# A minibinder interface with a Rhodobacterales tRNA deaminase

The target was the tRNA(adenine(34)) deaminase from Rhodobacterales.

Target sequence: MSTVTEAERSALAECIHRAREASDVDGKAGISAAVLKEGVVIAWGDNQVHLDNDITRHAEVVAMARATAALDTPDLSGCTLLSTLQPCEMCLSAMRFAGIRRVVFAATKPRVAAKYFVFPELTIEQFEGADKGAFEWVGGVLEAEVLDLYAEGDE

Starting binder sequence: MTLLQQAALLLANAESKEDIKEAIRLINEFLRSATGEERRRAERLWKRAVRRLNGAKPTPDDRAFYAAVLQ

The predicted pose of the binder on its target:
């Protein structure tokens, strides 16, 4: 299950565009996510932690919350989560609570600044193994197009 | 017709999920450059379309909204 569909790649490219536009505001690197259902994006999300002072409002959580609200159900089974940055541990758990079993992302944890991940020793492979392979993931998709936003911190 | 008007027409006449999915694609494309009041209208249409994808039937208010977009 390593194949990325054209709909996923297209949606991720749009997430990257959104993240770049957001990155020029307030000096913060933009992060954007989307929820894809049956080949169409049904929700977009951008990081809103500082907007609402809510530490849970990562782009992925915002996108999933908007998707569940729009569908009037907490169940996102069969959807794909897309993100410009590898989802953190909170977001991986949230997607599984929502029933999402597939995530596609651009910038990968080893390539980005450490500040984006609070548990440096936890890996997505460990989460996949702990979940007995119930979800799949593809990272590095279009990574070159977004990595400059997140690779800071090598001073 | 604008992409938003095309989407509203698709939703007004939808006979399948494929019509609804196409409307959502048109709205998403429109939203890439929409600002101000047109953006707010597009987001309202988008939310209605996403509910339709999950099986919601159009209400009289939905139909009035489609008609307003088509003006």
């Amino acid at each position: 299950m390593s194949t990325v569909t054209e709909a996923e790649r297209s949606a991720l490219a749009e997430c990257i565009h959104r993240a770049r536009e957001a990155s020029d505001v307030d000096g913060k690197a933009g992060i954007s996510a989307a929820v894809l259902k049956e080949g169409v994006v049904i929700a977009w999300g951008d990081n809103q932690v500082h907007l609402d002072n809510d530490i849970t409002r990562h782009a992925e959580v915002v996108a999933m919350a908007r998707a569940t609200a729009a569908l009037d159900t907490p169940d996102l089974s069969g959807c794909t989560l897309l993100s410009t940055l590898q989802p953190c541990e909170m977001c991986l758990s949230a997607m599984r609570f929502a029933g999402i079993r597939r995530v596609v992302f651009a910038a990968t944890k080893p390539r980005v600044a450490a500040k984006y991940f609070v548990f440096p020793e936890l890996t997505i492979e460990q989460f996949e193994g702990a979940d007995k392979g119930a979800f799949e993931w593809v990272g590095g998709v279009l990574e070159a197009e977004v990595l400059d936003l997140y690779a800071e911190g090598d001073e | 017709m604008t992409l938003l008007q095309q989407a509203a027409l698709l939703l007004a006449n939808a006979e399948s999920k494929e019509d609804i999915k196409e409307a959502i694609r048109l709205i998403n494309e429109f939203l890439r450059s929409a600002t101000g009041e047109e953006r707010r209208r597009a987001e309202r249409l988008w939310k209605r379309a996403v509910r339709r994808l999950n099986g919601a039937k159009p209400t009289p208010d939905d139909r009035a909204f489609y008609a307003a977009v088509l003006q």

Every structure and every verdict on binding here came from a computed prediction, not a measurement.

## The surface around target Ile42 and Leu71

The first mutant, Asn54Gly, was predicted to bind better than the starting design. Asn54, in the binder's third helix, had rested against target Leu71, whereas glycine only grazed that residue and target Lys37. Removing a polar amide from beside a hydrophobic side chain may have helped, although no new packing accounted for the gain. This mutant became the baseline.

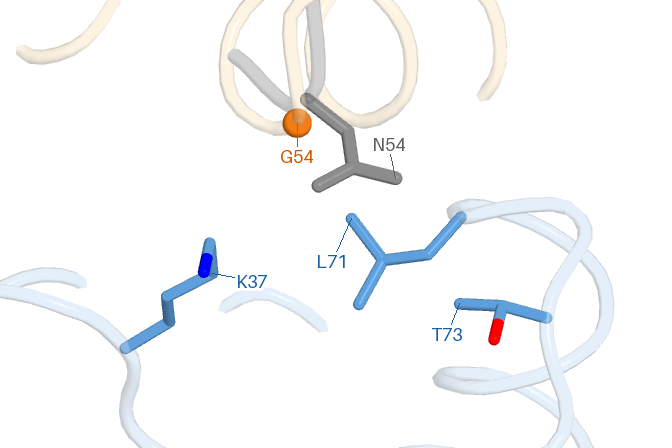
Asn54Gly is shown with the old side chain in gray, the new residue in orange, and target Lys37, Leu71 and Thr73 in blue. Throughout, dashed lines are the polar contacts of just the one model drawn; only those that persist from model to model count as bonds in the text.

With Arg32Lys/Trp46Leu, the modelled interface improved greatly. In the binder's second helix, Lys32 still lay against target Glu14 but lacked arginine's salt bridge to it. In the third helix, Trp46 had pressed on target Ile42 and Ala43, while the smaller leucine just brushed Val41, Ile42 and Trp44. Losing the bulky indole plausibly let the helix settle against this target strand, though the pair alone could not separate the two effects. Both changes were carried forward.

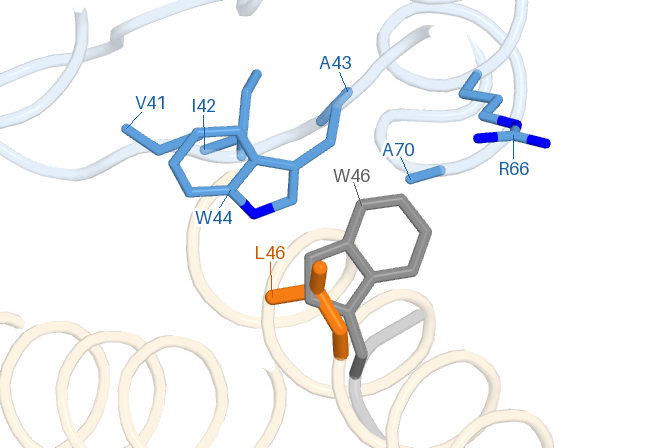
Trp46Leu is shown with target Val41, Ile42, Ala43, Trp44, Arg66 and Ala70.

Lys47Pro/Val50Ala was more likely to bind, by the model. Proline kept the contact that lysine had made with target Ala70, and alanine kept valine's contact with target Ile42 while giving up Ala70 and Leu71. Elsewhere, binder Leu46 now packed against target Ile42, and binder Lys21 gained a salt bridge to target Glu38. These shifts suggested a closer seating of the binder, which could not be credited to either change alone. Both entered the baseline.

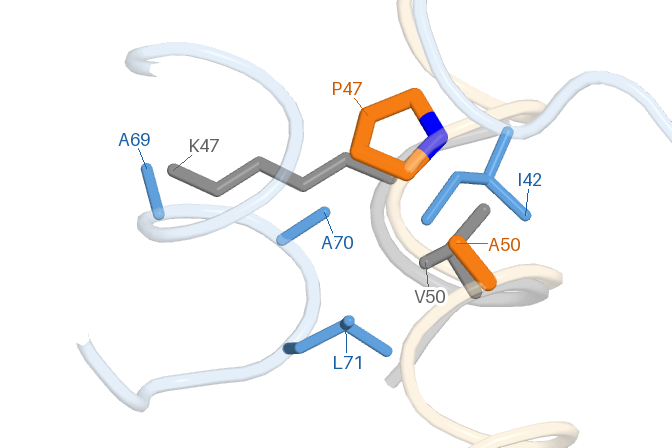
Lys47Pro and Val50Ala are shown beside target Ile42, Ala69, Ala70 and Leu71.

## The turn around target Lys37 and Glu38

Lys21Gly/Leu53Ile was predicted to bind worse than the baseline. Lys21, in the binder's second helix, had lain against target Glu38 and Val40 and paired with the glutamate's charge, whereas glycine retained only a faint touch on Val40. Ile53 met target Lys37 much as leucine had. The lost lysine contacts offered one explanation, but glycine and isoleucine are also poorer helix formers than the residues they replaced. Neither change was kept.

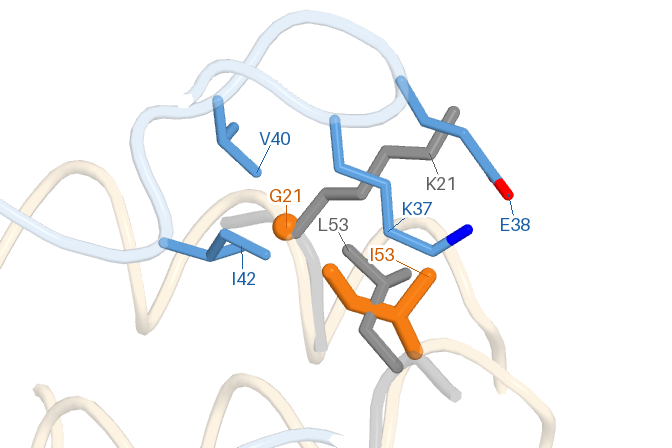
Lys21Gly and Leu53Ile are shown with target Lys37, Glu38, Val40 and Ile42.

Leu53Phe left predicted binding about the same. The ring preserved leucine's contact with target Lys37 and extended to Glu38 and Val40, but binder Lys21 lost both its packing and its salt bridge with Glu38. One set of contacts appeared to have been traded for another, and the baseline retained leucine.

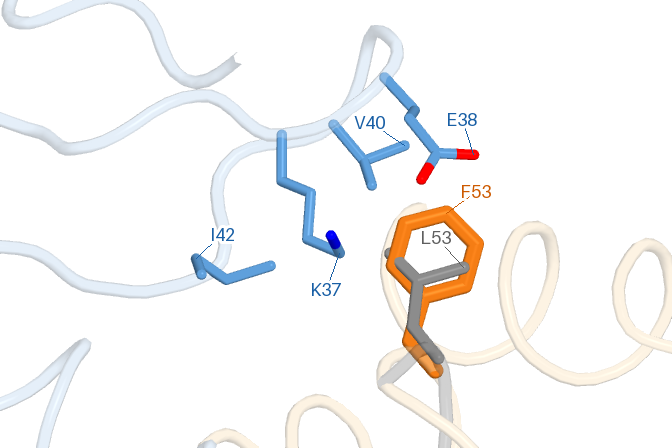
Leu53Phe is shown beside target Lys37, Glu38, Val40 and Ile42.

## Along the binder's third helix

The modelled interface deteriorated with Arg51Val. Arginine had only skimmed target Ala70 and Leu71, and valine made fuller contact with Leu71, so the contacts did not explain the result. Valine's weaker preference for helices may have mattered. Arg51 stayed.

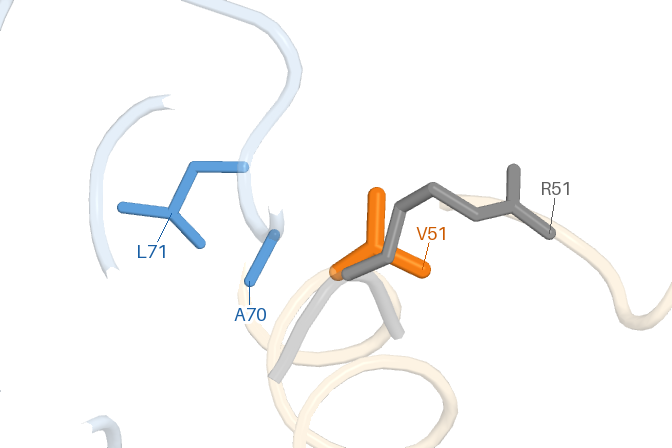
Arg51Val is shown next to target Ala70 and Leu71.

Leu46Trp, which restored the starting residue, was far less likely to bind, by the model. Leucine had sat against target Ile42, but with tryptophan the binder could no longer be placed reliably. This single change showed that the baseline strongly favored leucine, and it supported a role for Trp46Leu in the earlier gain. Tryptophan had been accommodated in the starting design, so the cost of its bulk probably depended on the surrounding residues.

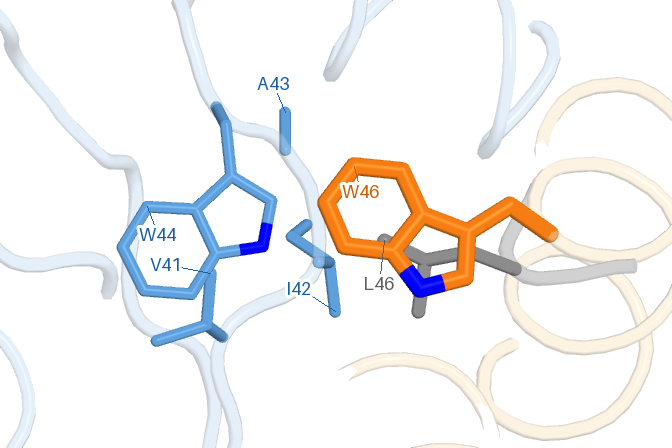
Leu46Trp is shown against target Val41, Ile42, Ala43 and Trp44.

For Ala50Gly/Leu53Met, the prediction was worse binding. Alanine's packing against target Ile42 gave way to glancing contacts with Ile42 and Leu71. Methionine, like phenylalanine before it, spread from target Lys37 to Glu38 and Val40, and the salt bridge from binder Lys21 again disappeared. Glycine may have removed a useful methyl group and loosened the helix, but its share of the loss was not isolated. The baseline stood.

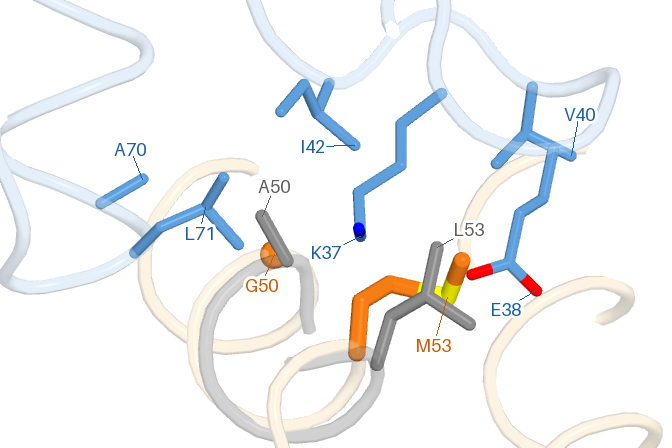
Ala50Gly and Leu53Met are shown with target Lys37, Glu38, Val40, Ile42, Ala70 and Leu71.

Leu46Phe/Leu53Ala made the modelled interface deteriorate sharply and was discarded. The two leucines had covered target Ile42 and Lys37, respectively, and the mutant gave no dependable arrangement from which to read new contacts. An aromatic ring at binder position 46 may have fitted poorly, as tryptophan seemed to, while alanine at 53 offered less surface for packing.

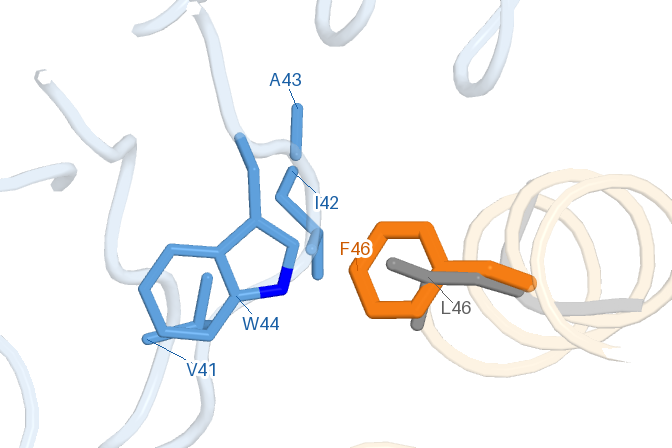
Leu46Phe, laid onto the baseline pose, is shown with target Val41, Ile42, Ala43 and Trp44.

## Both helices against the target strand from Val40 to Trp44

Ile24Tyr/Leu46Glu was predicted to bind far worse. In the baseline, binder Ile24 and Leu46 met target Val40 and Ile42, matching aliphatic side chains on both sides. The mutant's position on the target was uncertain. A large phenol could have crowded the first contact, and a carboxylate would have been costly to bury at the second. Neither change was adopted.

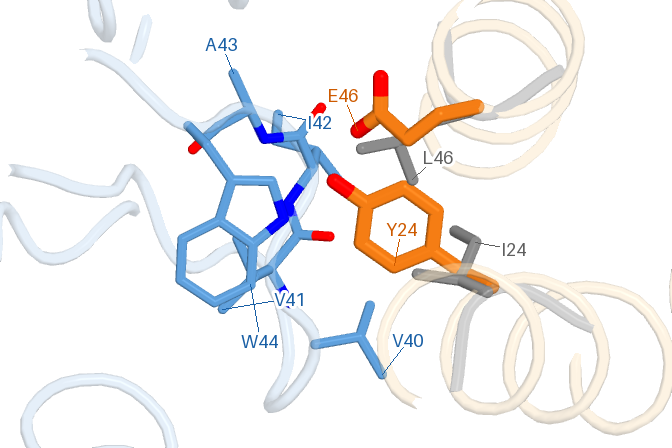
Ile24Tyr and Leu46Glu, superimposed on the baseline pose, are shown along the target from Val40 to Trp44.

Pro47Tyr/Ala50Val was about as likely to bind as the baseline, by the model. Tyrosine reached target Ala69 as well as Ala70, valine added target Ala70 and Leu71 to the Ile42 contact, and binder Arg51 came to rest on Ala70. In exchange, binder Leu46 lost its packing on target Ile42, and binder Lys21 lost its salt bridge. Gains on the target helix seemed to be offset along the strand and loop, and the baseline was unchanged.

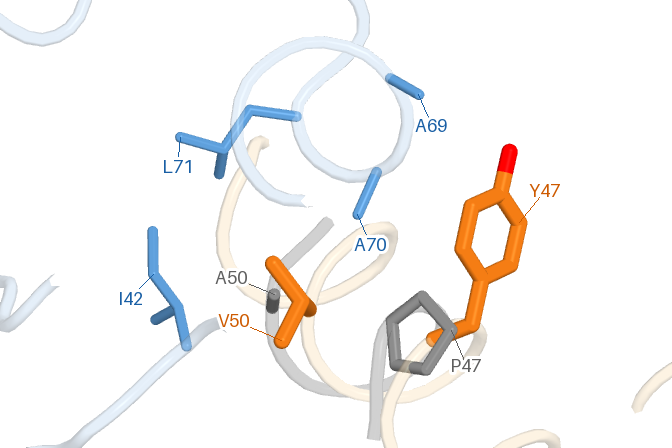
Pro47Tyr and Ala50Val are shown with target Ile42, Ala69, Ala70 and Leu71.

A large deterioration of the modelled interface followed Asn28Gln/Leu53Met. Asn28, in the binder's second helix, had hydrogen-bonded to the backbone of target Val41 and to Trp44, against which it also packed. Neither these contacts nor that of binder position 53 with target Lys37 could be assessed in the poorly defined mutant complex. Methionine had allowed a defined complex earlier, so suspicion fell on glutamine, whose extra methylene could have misaligned the amide. The pair was dropped.

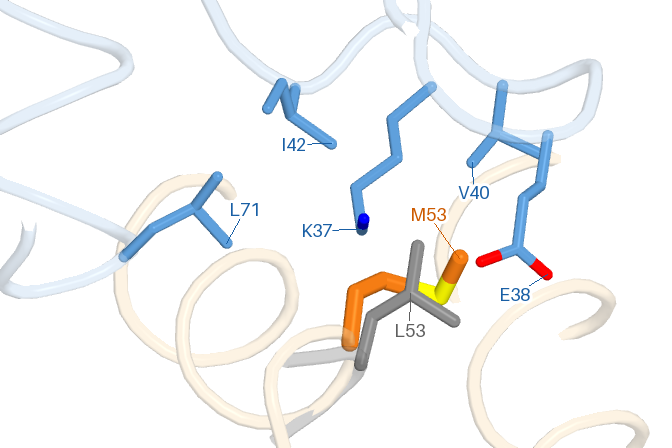
Leu53Met is shown with target Lys37, Glu38, Val40, Ile42 and Leu71.

By the model, Ala50Gln/Leu53Ala was much less likely to bind. Binder Ala50 and Leu53 had leaned on target Ile42 and Lys37, but no trustworthy placement emerged for their replacements. Glutamine may have been too long and polar for the spot beside Ile42, and alanine too short to cover the hydrocarbon stem of Lys37. Both baseline residues remained.

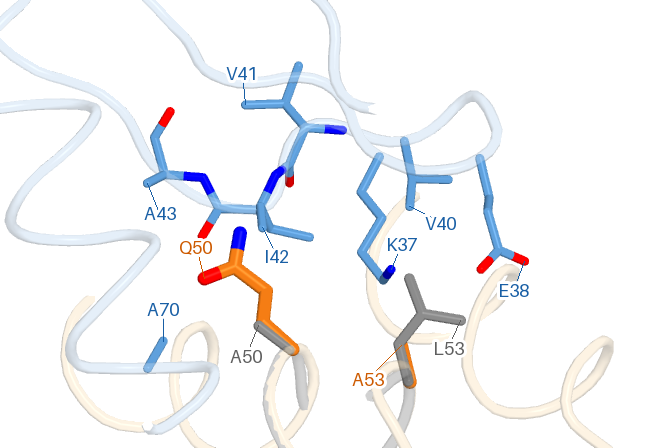
Ala50Gln and Leu53Ala, laid onto the baseline pose, are shown with target residues including Lys37, Val40, Ile42 and Ala70.

Asn28Leu/Gly54Ile was also predicted to bind far worse and was set aside. The model could not settle on a position for this binder. Leucine is close to asparagine in size, but its side chain cannot form the hydrogen bonds to target Val41 and Trp44. Isoleucine also added bulk where glycine had scarcely met target Lys37 and Leu71, so either change could have been responsible.

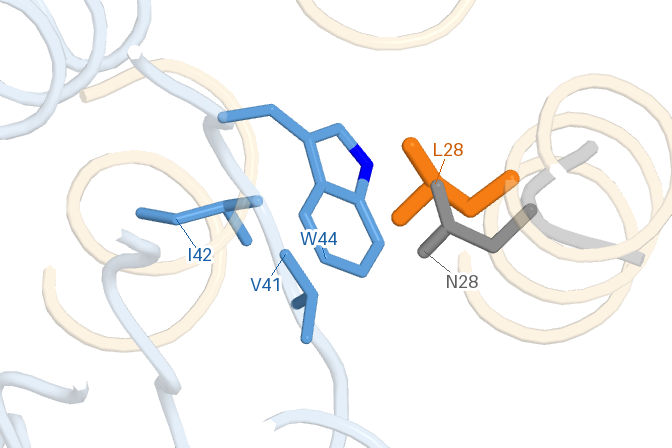
Asn28Leu, overlaid on the baseline pose, is shown with target Val41, Ile42 and Trp44.

With Lys21Leu/Leu53Lys, the modelled interface deteriorated severely. The mutant's contacts were too uncertain to interpret, but charge suggested a reason. Leucine could not replace the salt bridge to target Glu38, and the new lysine would have put a positive charge where Leu53 had lain against target Lys37. The swap was not kept.

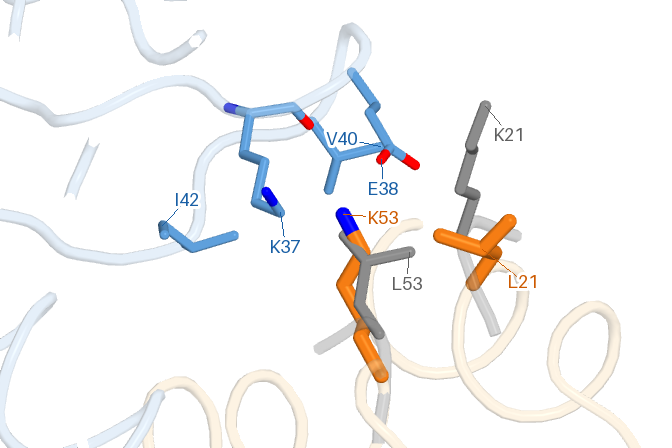
Lys21Leu and Leu53Lys are shown near target Lys37, Glu38, Val40 and Ile42.

Lys32Arg/Ala50Leu gave much worse predicted binding and was not retained. Binder Lys32 had touched target Glu14, and binder Ala50 had touched target Ile42, whereas the mutant had no reliable bound arrangement. Arginine had formed a salt bridge from position 32 in the starting design, which made crowding by Leu50 the likelier cause, though an unproven one.

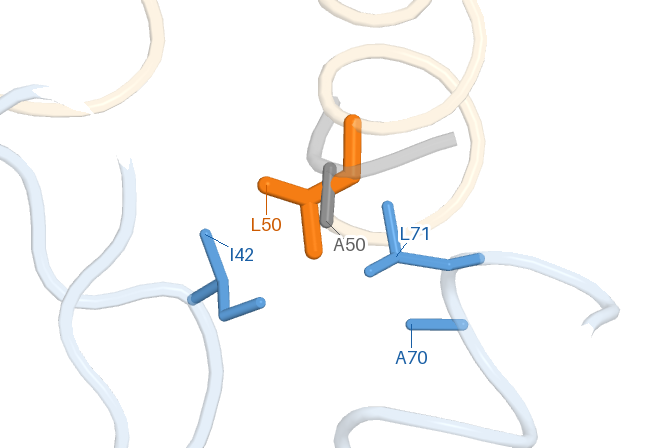
Ala50Leu is shown beside target Ile42, Ala70 and Leu71.

## The interface as a whole

The best design carried Arg32Lys/Trp46Leu/Lys47Pro/Val50Ala/Asn54Gly. It was predicted to bind far better than the starting design, and its interface was modelled with confidence.

Final binder sequence: MTLLQQAALLLANAESKEDIKEAIRLINEFLKSATGEERRRAERLLPRAARRLGGAKPTPDDRAFYAAVLQ

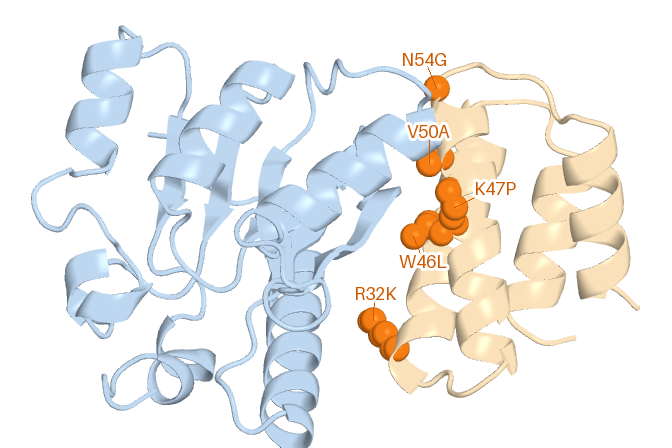
The final complex is shown with the target in pale blue, the binder in pale orange, and side chains that differ from the start as orange spheres.

The predictions favored a binder that fitted closely along the target strand from Val40 to Trp44. On the binder's second helix, this meant a short amide at Asn28 to hydrogen-bond with target Val41 and Trp44, an aliphatic Ile24 joining Arg25 on target Val40, and positive Lys17 and Lys21 facing target Glu38. Binder Lys32 met target Glu14 without a salt bridge. These preferences rested on modelled contacts and paired changes, so their individual weights remained uncertain.

On the third helix, the clearest preference was for leucine over tryptophan at position 46, against target Ile42. Position 50 suited a small nonpolar residue, either alanine with Pro47 or valine with Tyr47. Position 53 accepted leucine or phenylalanine against target Lys37, while glycine was favored over asparagine at 54, and arginine over valine at 51.

The predictions disfavored mutants with aromatic or acidic residues at 46, glycine or long side chains at 50, alanine or lysine at 53, or replacements for Lys21 or Asn28, although most of these came with a second change. Overall, they favored compact nonpolar side chains around target Ile42 and an intact Asn28 over bulk that merely touched more of the target.